The site on the CdiI immunity protein domain-containing protein from Burkholderiaceae posed a problem of mixed chemistry. Its helices and loops set aromatic rings beside acidic side chains, so a binder had to cover nonpolar surface while leaving carboxylates either solvated or paired.

Target sequence: MLPDRYPRMYEIFGAYLNQDYDLWGTTIPQIVCCYKEDSPREYHRELIDEIDQFMSEHPTDLDSAFEIEYDTGFSPTLWGYTTASFFEELKRLLRD

Starting nanobody: EVQLVESGGGVVQPGGSLRLSCAASGFKIRLSRMSWVRQAPGKGPEWVSSIYGFGGKTLYADSVKGRFTISRDNSKNTLYLQMNSLRPEDTALYYCAKEHPFRGEILYSSQGTLVTVSS

Backbone model:
Amino acid sequence: MLPDRYPRMYEIFGAYLNQDYDLWGTTIPQIVCCYKEDSPREYHRELIDEIDQFMSEHPTDLDSAFEIEYDTGFSPTLWGYTTASFFEELKRLLRD
Amino acid sequence: EVQLVESGGGVVQPGGSLRLSCAASGFKIRLSRMSWVRQAPGKGPEWVSSIYGFGGKTLYADSVKGRFTISRDNSKNTLYLQMNSLRPEDTALYYCAKEHPFRGEILYSSQGTLVTVSS
């Protein structure tokens, strides 16, 4: 449990990419668009950096590390992603 | 489906204590900014206290500072409000809420539990 290291990840998974995702949209790009409109712009770069750091710390256990930290009922595989490809898509969307 | 179910309200004498509970389902309170809000009869809502998801920072309205304590049990996905040194002006419907992380607004709230402080 790493609550003090990834505040931007807490925000997006706590309010957007969770069981209530349909408040924001029905596709990952739609949901992330809502996050971007609501959040301070500097948080988008910070989130990208946090995702990179999280991935670098979990080179062989990314799936389980993500589920342990962010078990919100959200599952990348139900959306057609691996955890890694999901994170790459998030970073792409956050850049524009 | 998001649900917030509160309990622990009742009638208590001035100077007494109560502990309110709010069980959450459909999201993790560990990742969320949660708050307690109260509404006295005939008045508008008054923010009481918040606990942040990240870092667990707590905030209190001046009117309750030093008397009320917000806390959470992440393993039970439950939010608490310990209310001590209760006064008649604390009489209100108390409800818990999930706040938006960036806007000053409530995403979900419970139905509320009545706290009455009277002799």

All structures and binding effects described here were computed, and none was measured. Residues are numbered sequentially along each chain, not by an antibody scheme.

## Trial 1

The changes were F54P, F102W and L107K. Binder F54 had covered target P3, D4, Y6, P7 and Y10. F102 had sat among target E11, Y35, D38, S39, P40 and Y43, and L107 against target W24. The predicted result was a loss of binding relative to the starting design. No reliable pose emerged to show which change mattered.

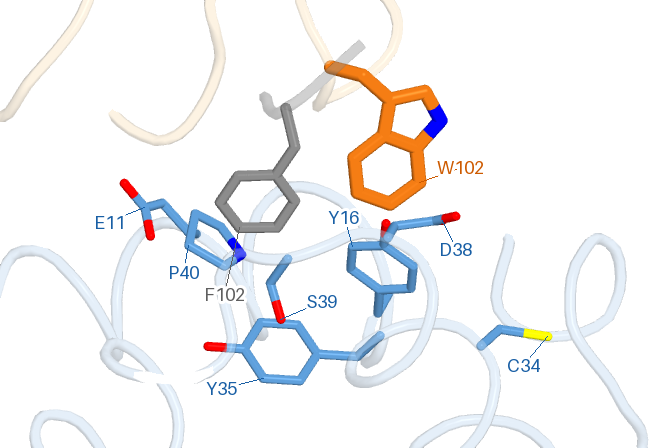
F102W overlaid on the earlier pose, with the old side chain gray, the new one orange, and target residues including E11, Y35 and D38 blue. Throughout, dashed lines are the polar contacts of just the one model drawn; some don't hold up in repeat predictions, and the text doesn't count them.

## Trial 2

L31T altered a leucine lying against target Y10, G14 and Y70, and R103L an arginine salt-bridged to target D38. The variant was predicted to stick less well than the starting design. Its placement was uncertain, but leucine cannot form that bridge, and threonine offers less nonpolar surface.

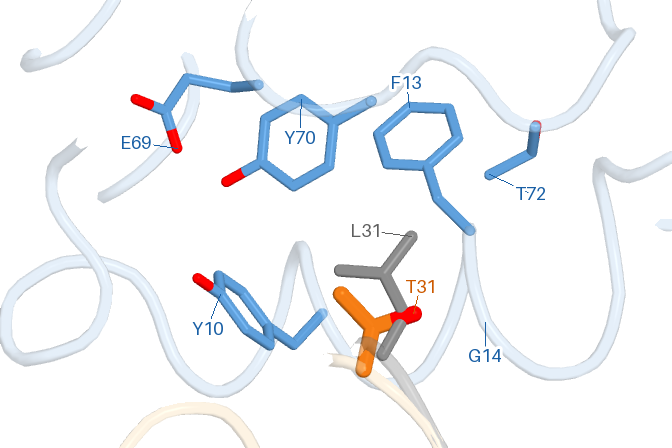
L31T overlaid on the earlier pose, near target Y10, G14 and Y70.

## Trial 3

G26H and P101K replaced a glycine grazing target Q19 and a proline resting on target E11 and A15. Modeling suggested looser binding than at the start, with no dependable contacts. Losing the proline may have relaxed the loop carrying binder F102.

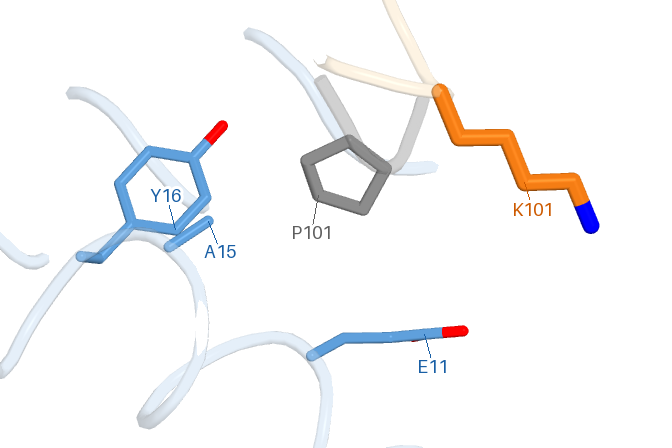
P101K overlaid on the earlier pose, near target E11, A15 and Y16.

## Trial 4

G26Y, R30F and F54H came together. Binder R30 had hydrogen-bonded to target Y10 and the E69 backbone, and salt-bridged E69. G26 had bordered target Q19, and F54 the patch around target P3. Computed binding fell below that of the starting design. The pose was unresolved, though phenylalanine could not have reproduced arginine's polar bonds.

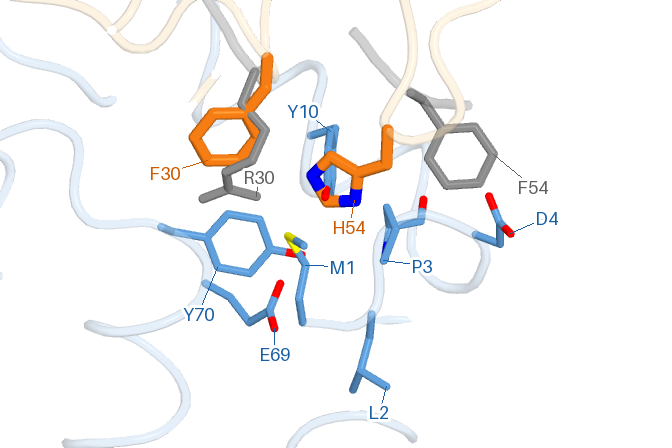
F54H and R30F overlaid on the earlier pose, near target P3, Y10 and E69.

## Trial 5

F102Q changed the ring beside target Y35 and P40. Y108V changed a tyrosine that hydrogen-bonded to target D20 and leaned on D20 and L23. This binder was expected to hold less well than the original. No trustworthy pose resulted, and losing either ring could have contributed.

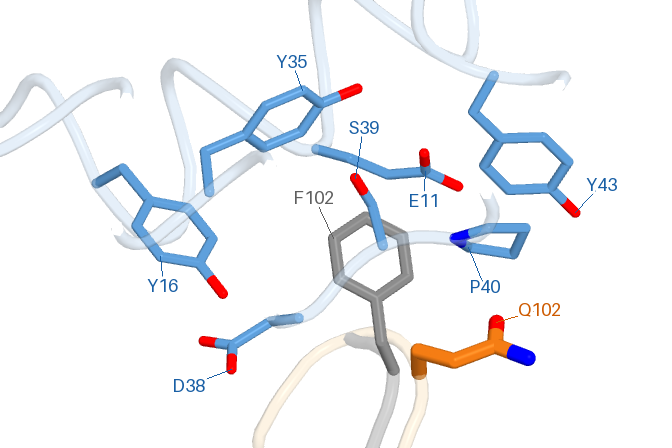
F102Q overlaid on the earlier pose, near target Y35, P40 and Y43.

## Trial 6

F102M and L107F altered the side chains facing target Y35 and W24, respectively. Modeling pointed to weaker binding than at the start, without settling on a geometry. Both replacements were nonpolar, so shape may have mattered beyond hydrophobicity.

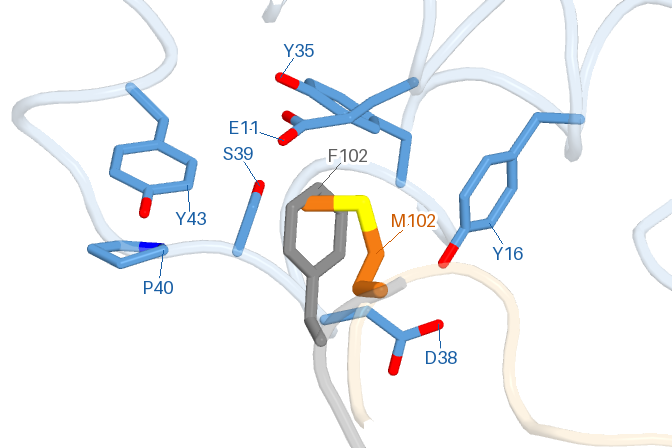
F102M near target E11, Y35, P40 and Y43.

## Trial 7

G55H enlarged a glycine at the edge of target D4, and Y108F removed the hydroxyl from the tyrosine bonded to target D20. The prediction was a loss against the starting design. Contacts could not be assigned, leaving crowding and a missing hydrogen bond both plausible.

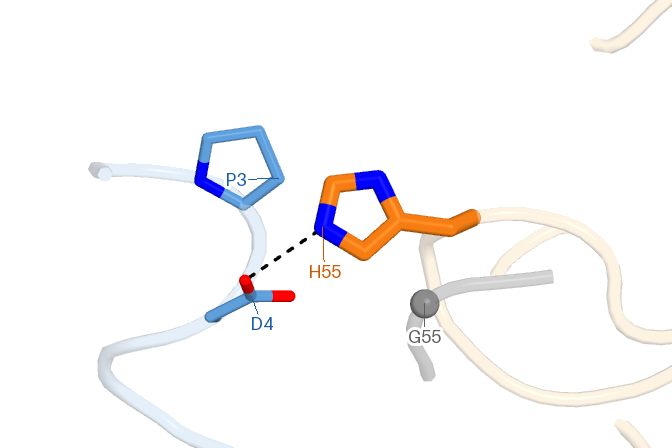
G55H near target P3 and D4.

## Trial 8

G53S, P101E and Y108A changed residues that had brushed target Y10, rested on target E11 and A15, and bonded to target D20, respectively. The variant was predicted to bind worse than the original and had no clear pose. The new glutamate may have been repelled by target E11, while alanine offered D20 no polar side chain.

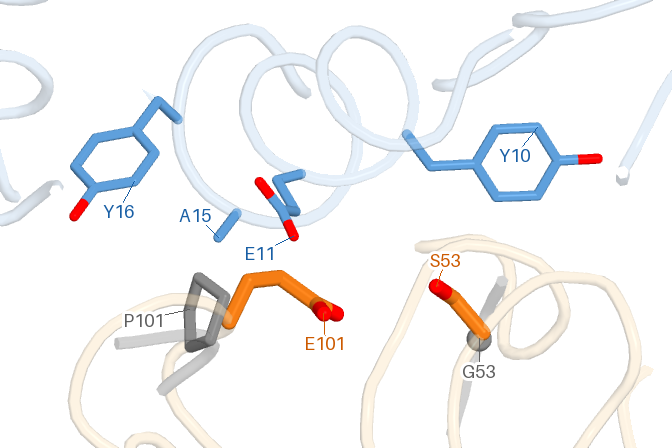
P101E and G53S overlaid on the earlier pose, near target Y10, E11 and A15.

## Trial 9

L31F and G53L enlarged the leucine against target Y10, G14 and Y70 and the glycine skimming target Y10. Modeling suggested a looser hold than the starting design's. With no credible placement, the cost could not be traced to either change.

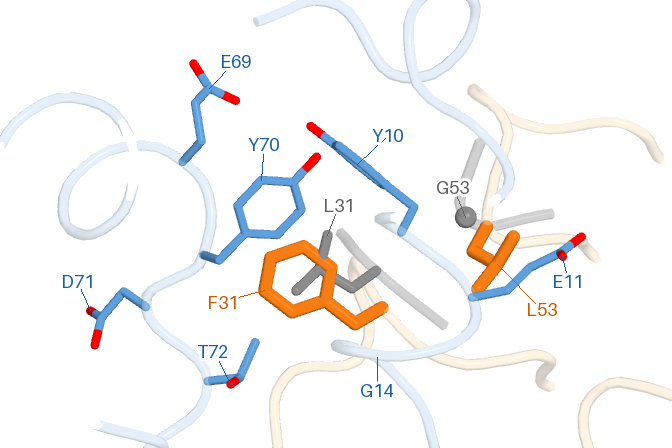
L31F and G53L near target Y10, G14 and Y70.

## Trial 10

The changes were F54Y, K98T and R103E. Binder F54 had covered the target's P3 patch, K98 had hydrogen-bonded to the target G14 backbone, and R103 had paired with target D38. Predicted binding dropped relative to the start. The arrangement was uncertain, but charge reversal beside D38 was a plausible cost.

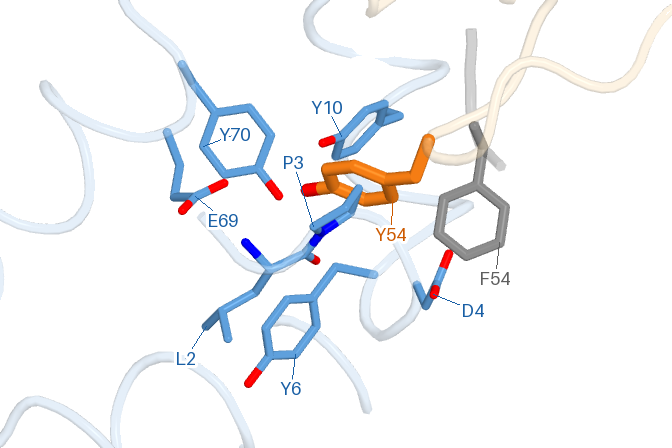
F54Y overlaid on the earlier pose, near target P3, D4 and Y10.

## Trial 11

K28V, S32T and F54R replaced a lysine against target D71 and T72, a serine just reaching target G14, and the ring over target P3. The binder was expected to stick less well than the original. No firm pose was available to explain why.

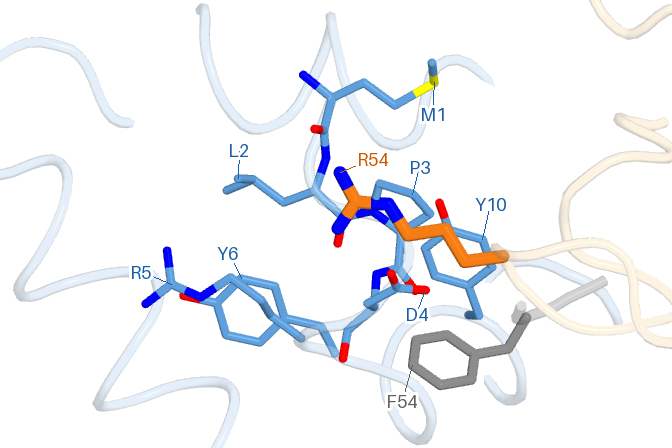
F54R overlaid on the earlier pose, near target P3, D4 and Y10.

## Trial 12

G53W, K98H and F102T altered the glycine near target Y10, the lysine bonded to target G14 and the ring beside target Y35. Modeling indicated weaker binding than at the start. Placement was unreliable, though threonine probably could not fill the ring's space.

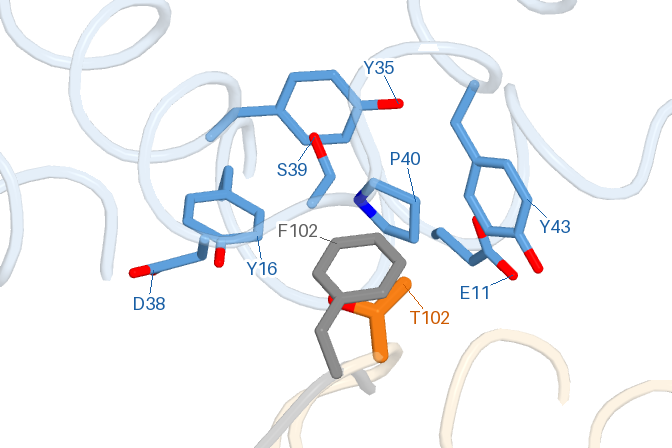
F102T overlaid on the earlier pose, near target Y35, D38 and Y43.

## Trial 13

L31V and G53R changed two neighbors of target Y10, and P101S the proline on target E11 and A15. The computed result was a loss, leaving the original as the best design so far. No contacts were resolved, but reduced packing or a more flexible loop may have contributed.

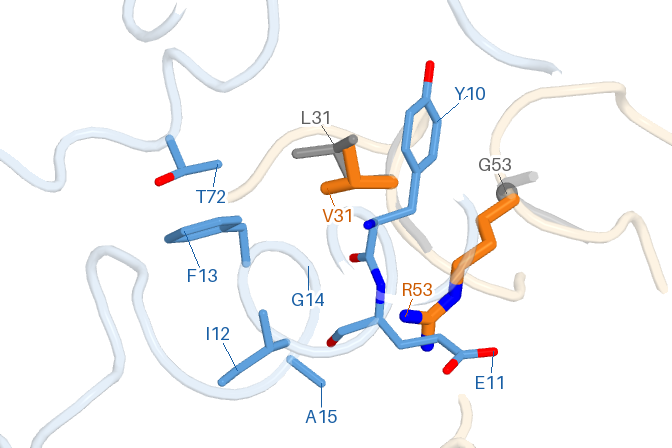
L31V and G53R overlaid on the earlier pose, near target Y10, F13 and G14.

## Trial 14

L31F, F54E and Y108K replaced the leucine against target Y10, G14 and Y70, the ring over target P3, and the tyrosine bonded to target D20. This binder was predicted to stick far better than the starting design, and all three changes were carried forward.

Binder F31 kept the leucine's partners and added target F13, while K108 formed a salt bridge with target D20. E54 lay against target Y10 and D4, hydrogen-bonding to Y10 and, through its backbone, to D4, although this brought two negative charges close. Elsewhere, the backbones of binder E1 and G26 gained hydrogen bonds to target Q19, and that of V2 to target D20. Binder H100 lost its bond to target D38.

Fuller packing and the new charge pair probably helped, but no change was isolated. L31F had also appeared in the weaker variant of trial 9, so its companions evidently mattered.

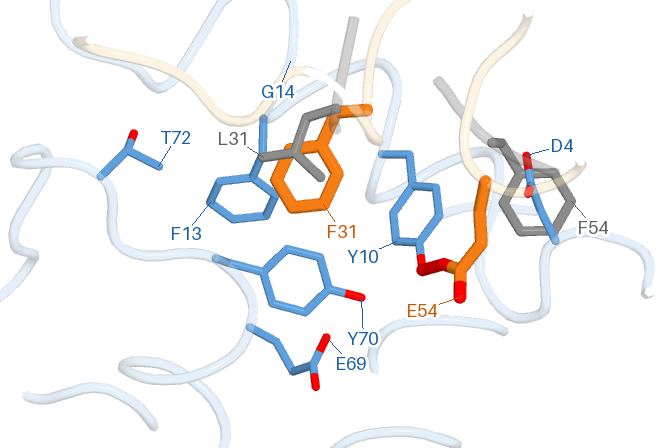
L31F and F54E near target D4, Y10, F13 and Y70.

## Trial 15

Y52E and G53L were added to the trial 14 design, where binder Y52 had no steady target contact and G53 only grazed target D4. The modeled complex suggested tighter binding than for the best design so far, and both were kept.

Neither new side chain touched the target consistently. Binder E54 lost both its backbone bond and its like-charge approach to target D4, and binder R103 gained packing against target D38. The benefit may have been indirect, perhaps through eased repulsion. G53L had also been part of trial 9, which again suggested a dependence on context.

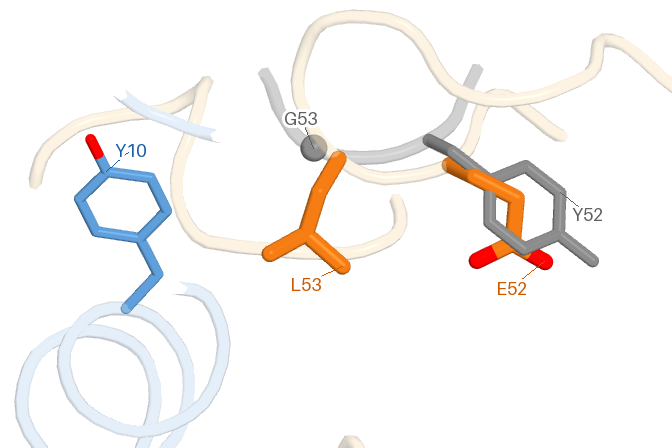
G53L and Y52E near target Y10.

## Trial 16

K28N and F102S were made on the trial 15 design. Binder K28 had hydrogen-bonded to the backbones of target I68 and E69 and lain against E69 and T72. F102 had still occupied the pocket around target Y35. The predicted result was a loss relative to the best design so far.

The pose shifted, with binder N28 making a backbone hydrogen bond to target Q19 and S102 only skimming target A15, Y16 and W24. Lost aromatic packing was a likely cause, though the lysine's bonds disappeared too.

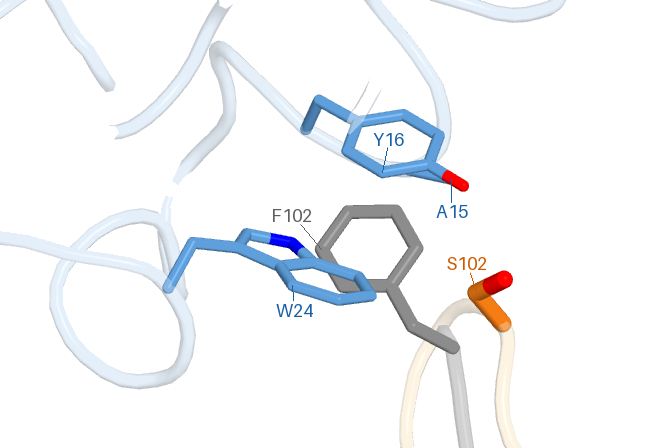
F102S with the old binder overlaid on the new pose, near target A15, Y16 and W24.

## The resulting design

The best design overall came from trial 15 and carried L31F, Y52E, G53L, F54E and Y108K. It was predicted to bind far better than the start, with moderate confidence in its interface. In its final model, binder E54 rested on target P3, and binder H100 hydrogen-bonded to both target Y16 and D38.

Final sequence: EVQLVESGGGVVQPGGSLRLSCAASGFKIRFSRMSWVRQAPGKGPEWVSSIELEGGKTLYADSVKGRFTISRDNSKNTLYLQMNSLRPEDTALYYCAKEHPFRGEILKSSQGTLVTVSS

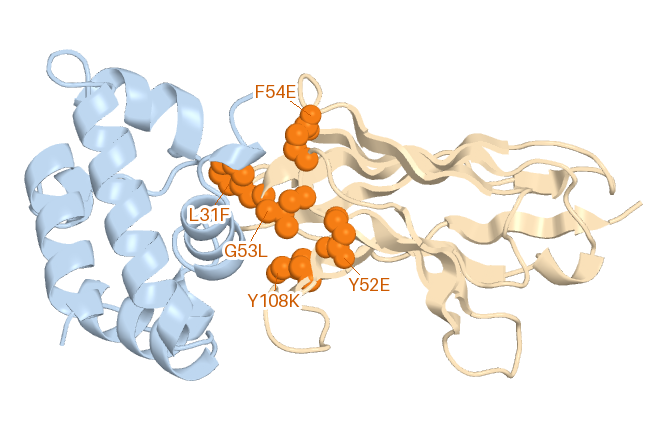
The whole final complex, with the target pale blue, the binder pale orange and side chains that differ from the start as orange spheres.

## What this target wants

The predictions favored nonpolar packing flanked by positive charges. Phenylalanine suited binder position 31, against target Y10, F13, G14 and Y70, and position 102, among target Y35, P40 and Y43. Binder P101 and L107 added cover over target A15. Binder R30, R103 and K108 paired with target E69, D38 and D20, respectively, while binder K28, K98 and H100 supplied hydrogen bonds. Position 54 did not need a ring in the favored combination.

The predictions disfavored every variant that replaced binder P101 or F102, or gave up the lysine or arginine at 28, 30, 98 or 103. Those changes always came with others, so they are risks to avoid rather than individually established costs.